User: The target is dihydrofolate reductase from Acholeplasmatales.

Target sequence: MISIVVALARNNVIGKRGGLPWYYPEDLKYFRNLTYGHKILMGRKTFESIINRNGKPLPGRIHLVASRDPSFEHPEAEKITDLEAFLKQDFSEEIFVIGGAEIYRAALPHADRLYITHIAKEYDGDVFFPEIDFSEFRLLSSKTSNELTFSVYERVRKC

Starting binder: SSNEFVLNFYQKAPEMYQKGASREEMLALIKEFKKEAKEEEKIILNKFEKFVKAGDLEKGMDVLYEYANKLKYQML

Reply: All structures and binding effects here are computed from modelled interfaces rather than measured.

User: The first mutant has Asn69Gln and Lys70Trp. Both original residues touch target Arg53, and Asn69 also contacts Gly19 and hydrogen-bonds to the Leu20 backbone. What happens?

Reply: It ranks far worse, and the model cannot place it reliably. The larger side chains may crowd the target, but either could be responsible. The starting binder remains the template.

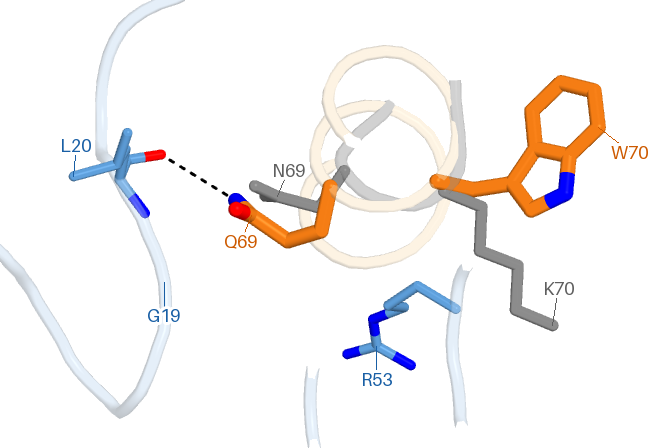
Asn69Gln and Lys70Trp near target Gly19, Leu20 and Arg53, with old side chains gray, new ones orange and target residues blue. The close-ups each come from a single predicted structure, whose polar contacts are dashed; the text counts only contacts that most of the models share.

User: What about Ile30Val with Lys72Met? Ile30 has no stable target contact, while Lys72 hydrogen-bonds to the target backbone at Leu20 and Trp22 and lies against Tyr23 and Leu28.

Reply: This mutant is more likely to bind, by the model, and becomes the template. Met72 gives up the hydrogen bonds and nestles against target Trp22, Tyr23 and Leu28. Binder Tyr10 picks up Leu20, Pro21 and Trp22, while Tyr65 releases Leu20 and Pro21. An uncharged side chain plausibly suits this hydrophobic patch, though Val30, still outside the interface, could contribute.

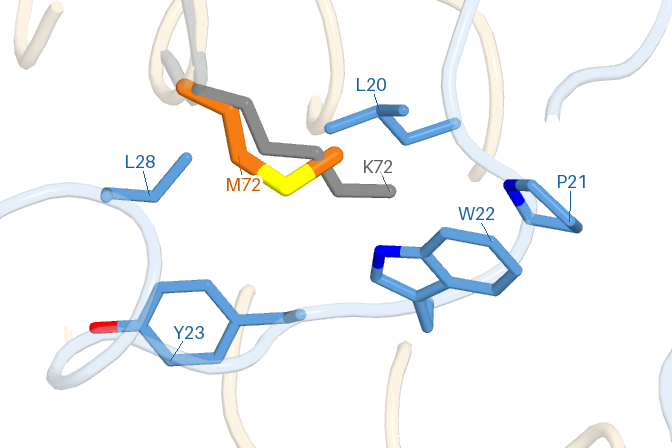
Lys72Met beside target Leu20, Pro21, Trp22, Tyr23 and Leu28.

User: Phe51 makes no lasting contact with the target. How does Phe51Tyr fare?

Reply: It ranks about the same, so the template stays. The added hydroxyl finds no partner on the target.

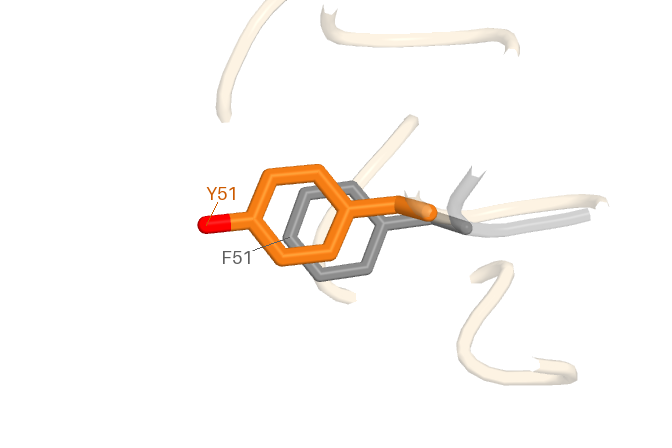
Phe51Tyr, with no target residue near enough to draw.

User: And Pro14Val, in the first helix, where the proline only grazes target Pro21?

Reply: It ranks far better and is the new template. Val14 rests against target Tyr123, and binder Gln18 hydrogen-bonds to the Asp124 backbone. Removing proline may regularize the helix and seat it against this target loop. That apparently outweighs binder Glu15 approaching the like-charged Glu147, Gln11 losing its packing against Tyr23 and Tyr24, and Tyr65 losing a hydrogen bond to Arg17.

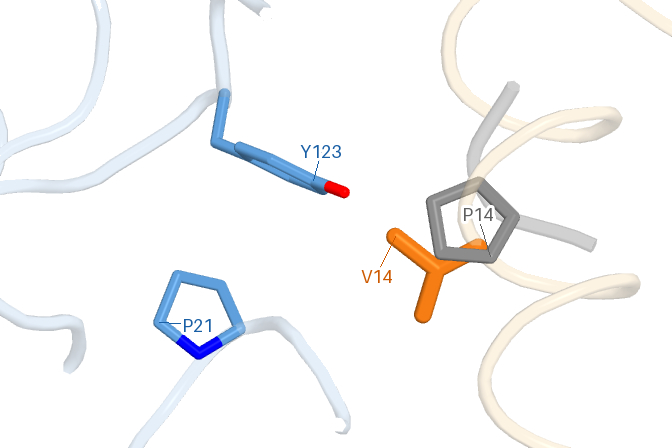
Pro14Val with target Pro21 and Tyr123.

User: Asp62 forms a salt bridge with target Arg17, and Asn69 bonds to Leu20. What do Asp62Tyr and Asn69Arg do together?

Reply: The mutant is much less likely to bind, by the model, and is dropped. Tyr62 merely leans on Arg17. Arg69 trades the Leu20 bond for one to the Arg17 backbone and brings positive charge close to target Arg53. Repulsion and the lost salt bridge are both candidate causes.

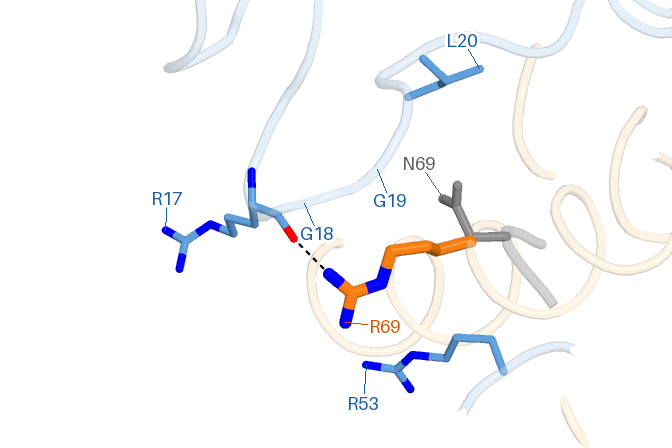
Asn69Arg among target Arg17, Gly18, Gly19, Leu20 and Arg53.

User: Next is Tyr10Trp with Lys70Asp. Tyr10 hydrogen-bonds to the target's Leu20 backbone and touches Pro21 and Trp22, while Lys70 lies along Arg53.

Reply: The ranking hardly moves, and the template stands. Trp10 loses the hydrogen bond but keeps the packing and reaches Tyr23, while Asp70 forms a salt bridge with Arg53. Gains and losses may cancel.

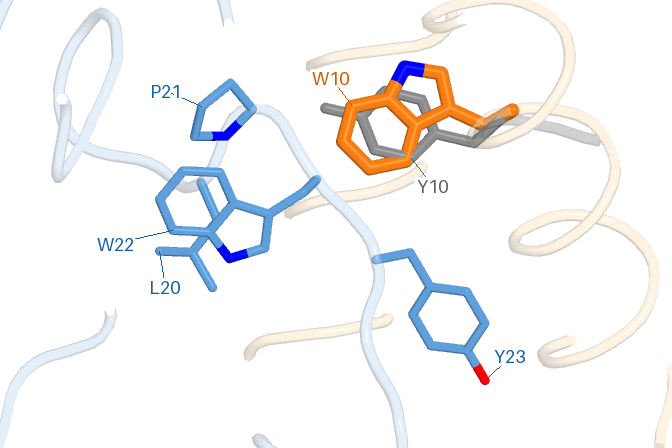
Tyr10Trp beside target Leu20, Pro21, Trp22 and Tyr23.

User: Leu7 sits against target Tyr23. What comes of Leu7Phe?

Reply: It ranks worse and is not kept. Phe7 still meets Tyr23, as binder Glu4 now does, but Met72 loses target Leu20 and Trp22. The bigger ring may disturb the neighboring packing.

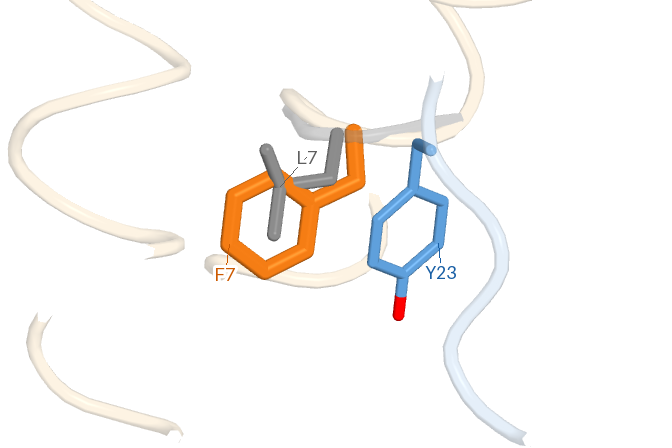
Leu7Phe next to target Tyr23.

User: Suppose Leu7Phe comes with Asn69Gln, changing both the Tyr23 contact and the residue bonded to target Leu20?

Reply: That pair ranks far worse than the template and is discarded. Both positions keep their partners, though binder Glu15 loses a salt bridge with target Lys121 and Tyr65 stops packing against Lys16. Since Leu7Phe alone costs less, Gln69 seems to add a penalty, perhaps through its extra length.

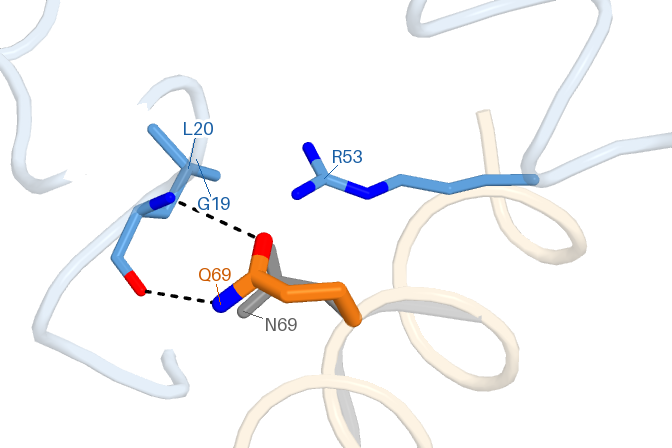
Asn69Gln with target Gly19, Leu20 and Arg53.

User: How about Leu7Trp with Tyr73Phe? Leu7 touches target Tyr23, while Tyr73 hydrogen-bonds to the Gly18 backbone and contacts Ser49, Ile50 and Arg53.

Reply: By the model, binding is much less likely, so the template holds. Trp7 spreads over target Pro21, Trp22 and Tyr23, while binder Tyr10 loses Leu20 and Trp22, and Gln11 loses its bond to Tyr23. Phe73 keeps its packing and adds Gly19, but cannot bond to Gly18. Trp7 may displace its neighbors, although this pair cannot establish that.

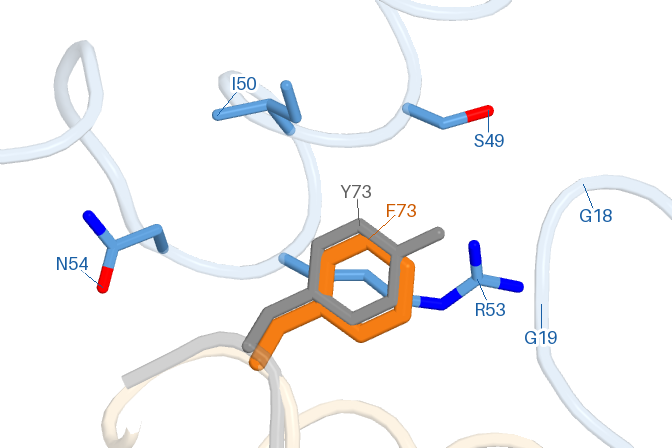
Tyr73Phe amid target Gly18, Gly19, Ser49, Ile50, Arg53 and Asn54.

User: Glu66 forms a salt bridge with target Arg53, which Tyr73 also touches. What happens with Glu66Ile and Tyr73Ser?

Reply: The mutant ranks level with the template, which stays. Ile66 has no consistent contact, and Ser73 retains only Arg53. Neither the bridge nor the ring appears essential, and the contacts don't explain why losing them costs so little.

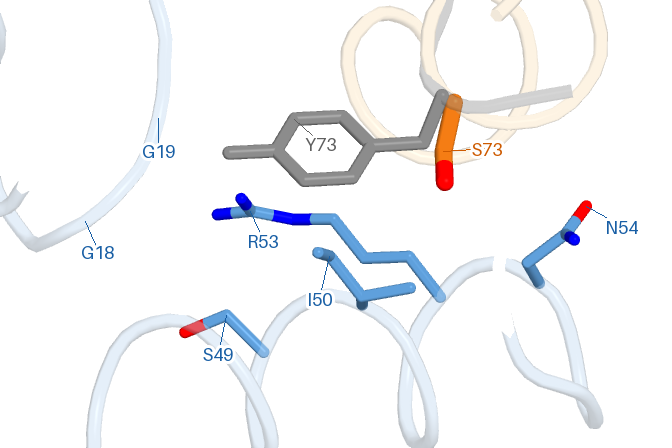
Tyr73Ser with target Gly18, Gly19, Ser49, Ile50, Arg53 and Asn54.

User: And Asn8Ser with Tyr73Phe? Asn8 just brushes target Tyr23, and Tyr73 has its bond to Gly18.

Reply: Predicted binding is essentially unchanged, so neither is adopted. Ser8 stays peripheral, and Phe73 packs as it does alongside Trp7. That points toward Leu7Trp as the cause of the earlier drop.

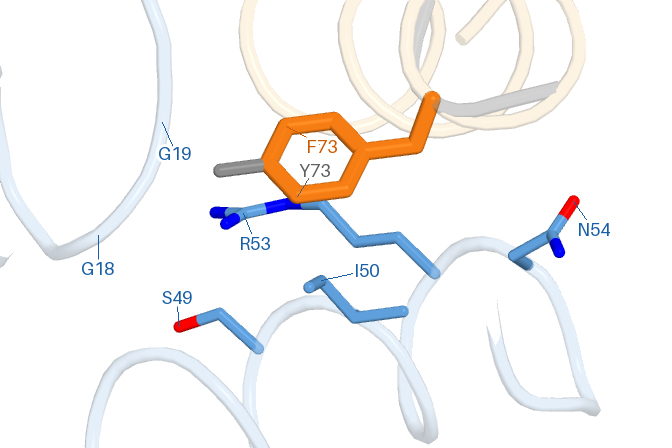
Tyr73Phe near target Gly18, Gly19, Ser49, Ile50, Arg53 and Asn54.

User: What does Tyr10Leu do to the residue that meets target Leu20, Pro21 and Trp22?

Reply: The mutant is less likely to bind, by the model, and is set aside. Leu10 holds none of those contacts, though binder Tyr65 picks up Pro21. Since tryptophan is tolerated, at least alongside Asp70, an aromatic ring's reach probably matters more than the hydrogen bond.

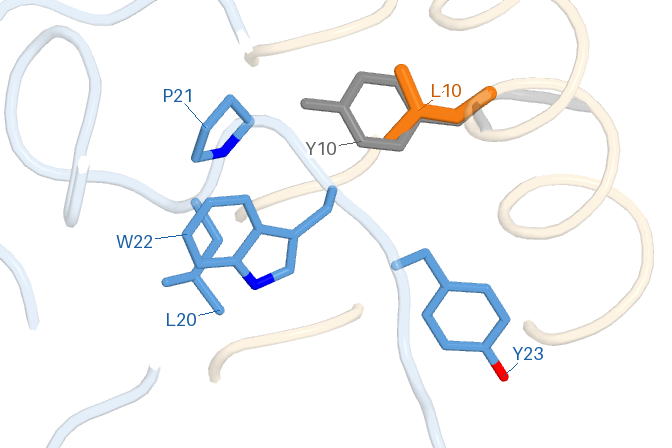
Tyr10Leu facing target Leu20, Pro21, Trp22 and Tyr23.

User: Consider Met72Arg with Leu76Tyr. Met72 now contacts target Leu20, Trp22, Tyr23 and Leu28. Terminal Leu76 touches Leu28, Phe31 and Leu58, and its backbone bonds to Arg32 and Arg61.

Reply: This ranks far worse, leaving the template in place. Arg72 bonds to the Leu20 and Trp22 backbone, as lysine does, but no longer packs against Trp22 or Tyr23. Tyr76 keeps the hydrophobic contacts and loses the Arg32 bond. Charge at 72 or bulk at 76 could be the cause.

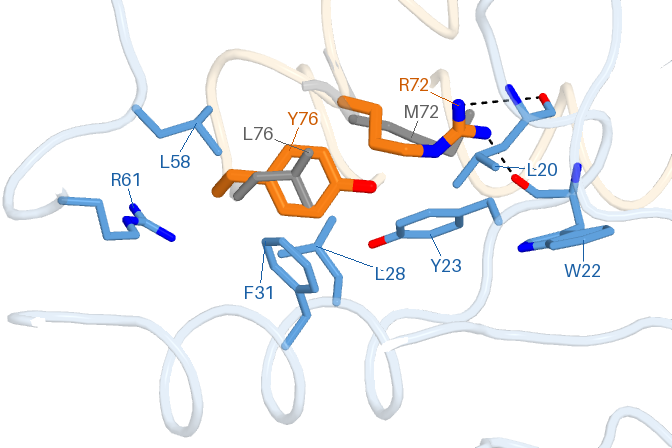
Leu76Tyr and Met72Arg with target Leu20, Trp22, Tyr23, Leu28, Phe31, Leu58 and Arg61.

User: What if Lys70Thr accompanies Leu76Glu, replacing residues that touch target Arg53 and the patch around Phe31?

Reply: Binding becomes much less likely, by the model, with no dependable pose, so neither is kept. A carboxylate among hydrophobic residues is the likelier problem, as position 70 tolerates aspartate in another pair, but neither substitution is isolated.

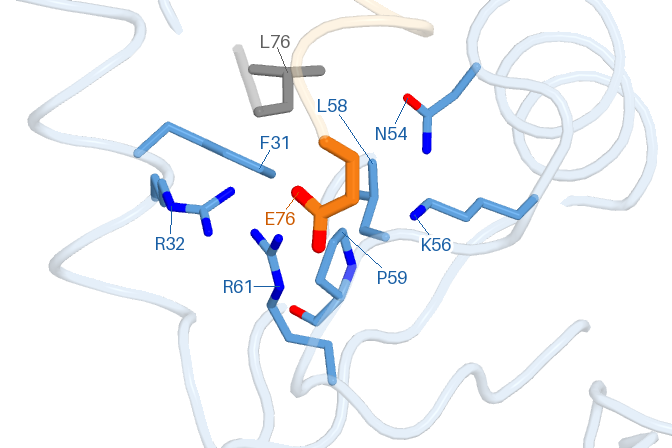
Leu76Glu laid onto the template's pose, near target Phe31, Arg32, Asn54, Lys56, Leu58, Pro59 and Arg61.

User: How does Tyr73Phe fare alone, removing the hydroxyl by target Gly18?

Reply: It ranks about even, and the template keeps tyrosine. Phe73 contacts target Gly19, Ser49, Ile50 and Arg53. The hydrogen bond looks dispensable, which strengthens the case against Leu7Trp.

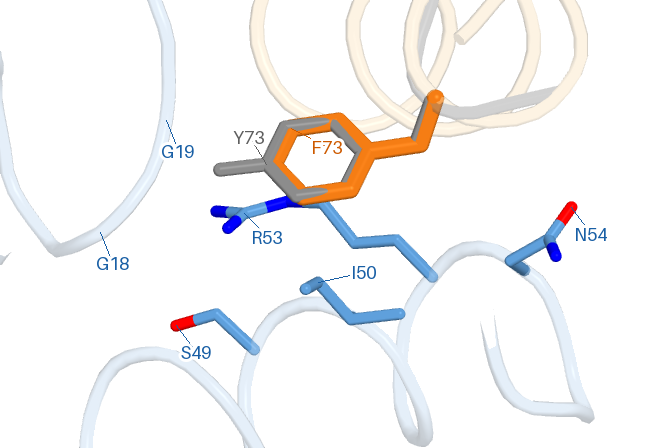
Tyr73Phe alongside target Gly18, Gly19, Ser49, Ile50, Arg53 and Asn54.

User: What about Glu4Met and Gln74Ser? Glu4 skims target Tyr23, and Gln74 skims Arg53 and Asn54.

Reply: The model sees no real difference, so the template stays. Met4 and Ser74 only graze Tyr23 and Asn54, respectively, and are probably too peripheral to matter.

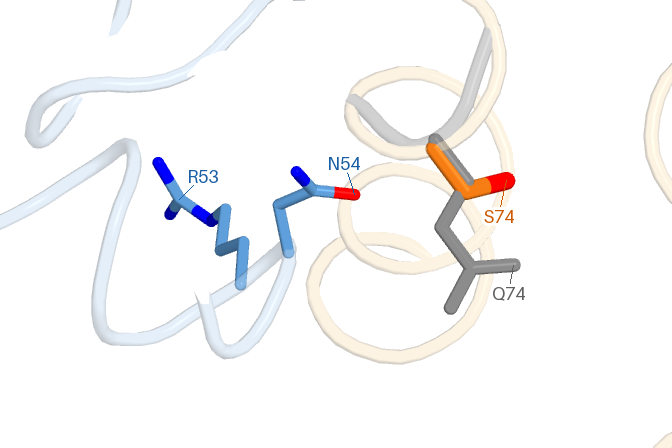
Gln74Ser near target Arg53 and Asn54.

User: And Asp62Leu, at the salt bridge with target Arg17?

Reply: It ranks much the same and is not carried forward. Leu62 lies against Arg17, so packing may replace the charge pair. This casts more suspicion on Asn69Arg in the earlier pairing, though tyrosine at 62 is never tested alone.

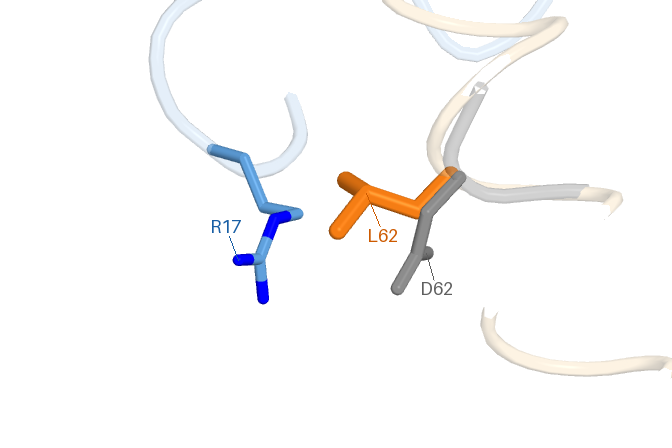
Asp62Leu beside target Arg17.

User: Which design is best overall, and what does this target want?

Reply: The best carries Pro14Val, Ile30Val and Lys72Met. It ranks far better than the start and has a confidently predicted interface.

Final binder: SSNEFVLNFYQKAVEMYQKGASREEMLALVKEFKKEAKEEEKIILNKFEKFVKAGDLEKGMDVLYEYANKLMYQML

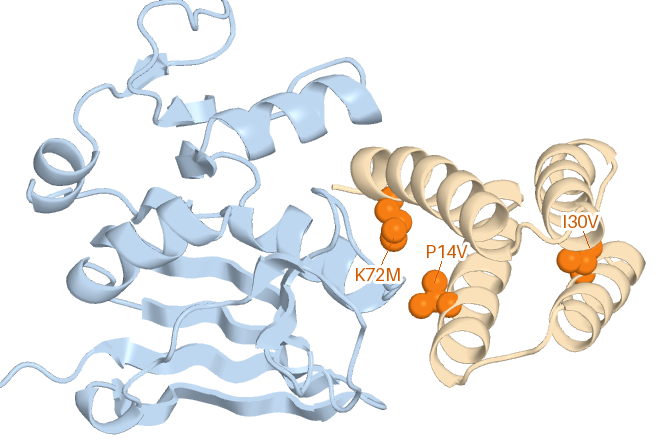
The final complex, with the target pale blue, the binder pale orange and side chains that differ from the start as orange spheres.

On the binder's first helix, the predictions favor valine over proline at 14, against target Tyr123, an aromatic ring at 10 over Pro21 and Trp22, and leucine rather than a larger ring at 7, beside Tyr23.

At the other end, they favor a compact, neutral Asn69 at the target's Leu20 backbone, hydrophobic Met72 against Trp22, Tyr23 and Leu28, and Leu76 by Phe31 and Leu58, although that evidence comes from paired substitutions. Binder Tyr65 and Met75 also line the interface but are untested.

Binder positions 62, 66, 70 and 73 tolerate some changes, and none of the altered salt bridges looks decisive. The predictions argue against longer side chains at 69, positive charge at 72, and acidic or bulkier residues at 76.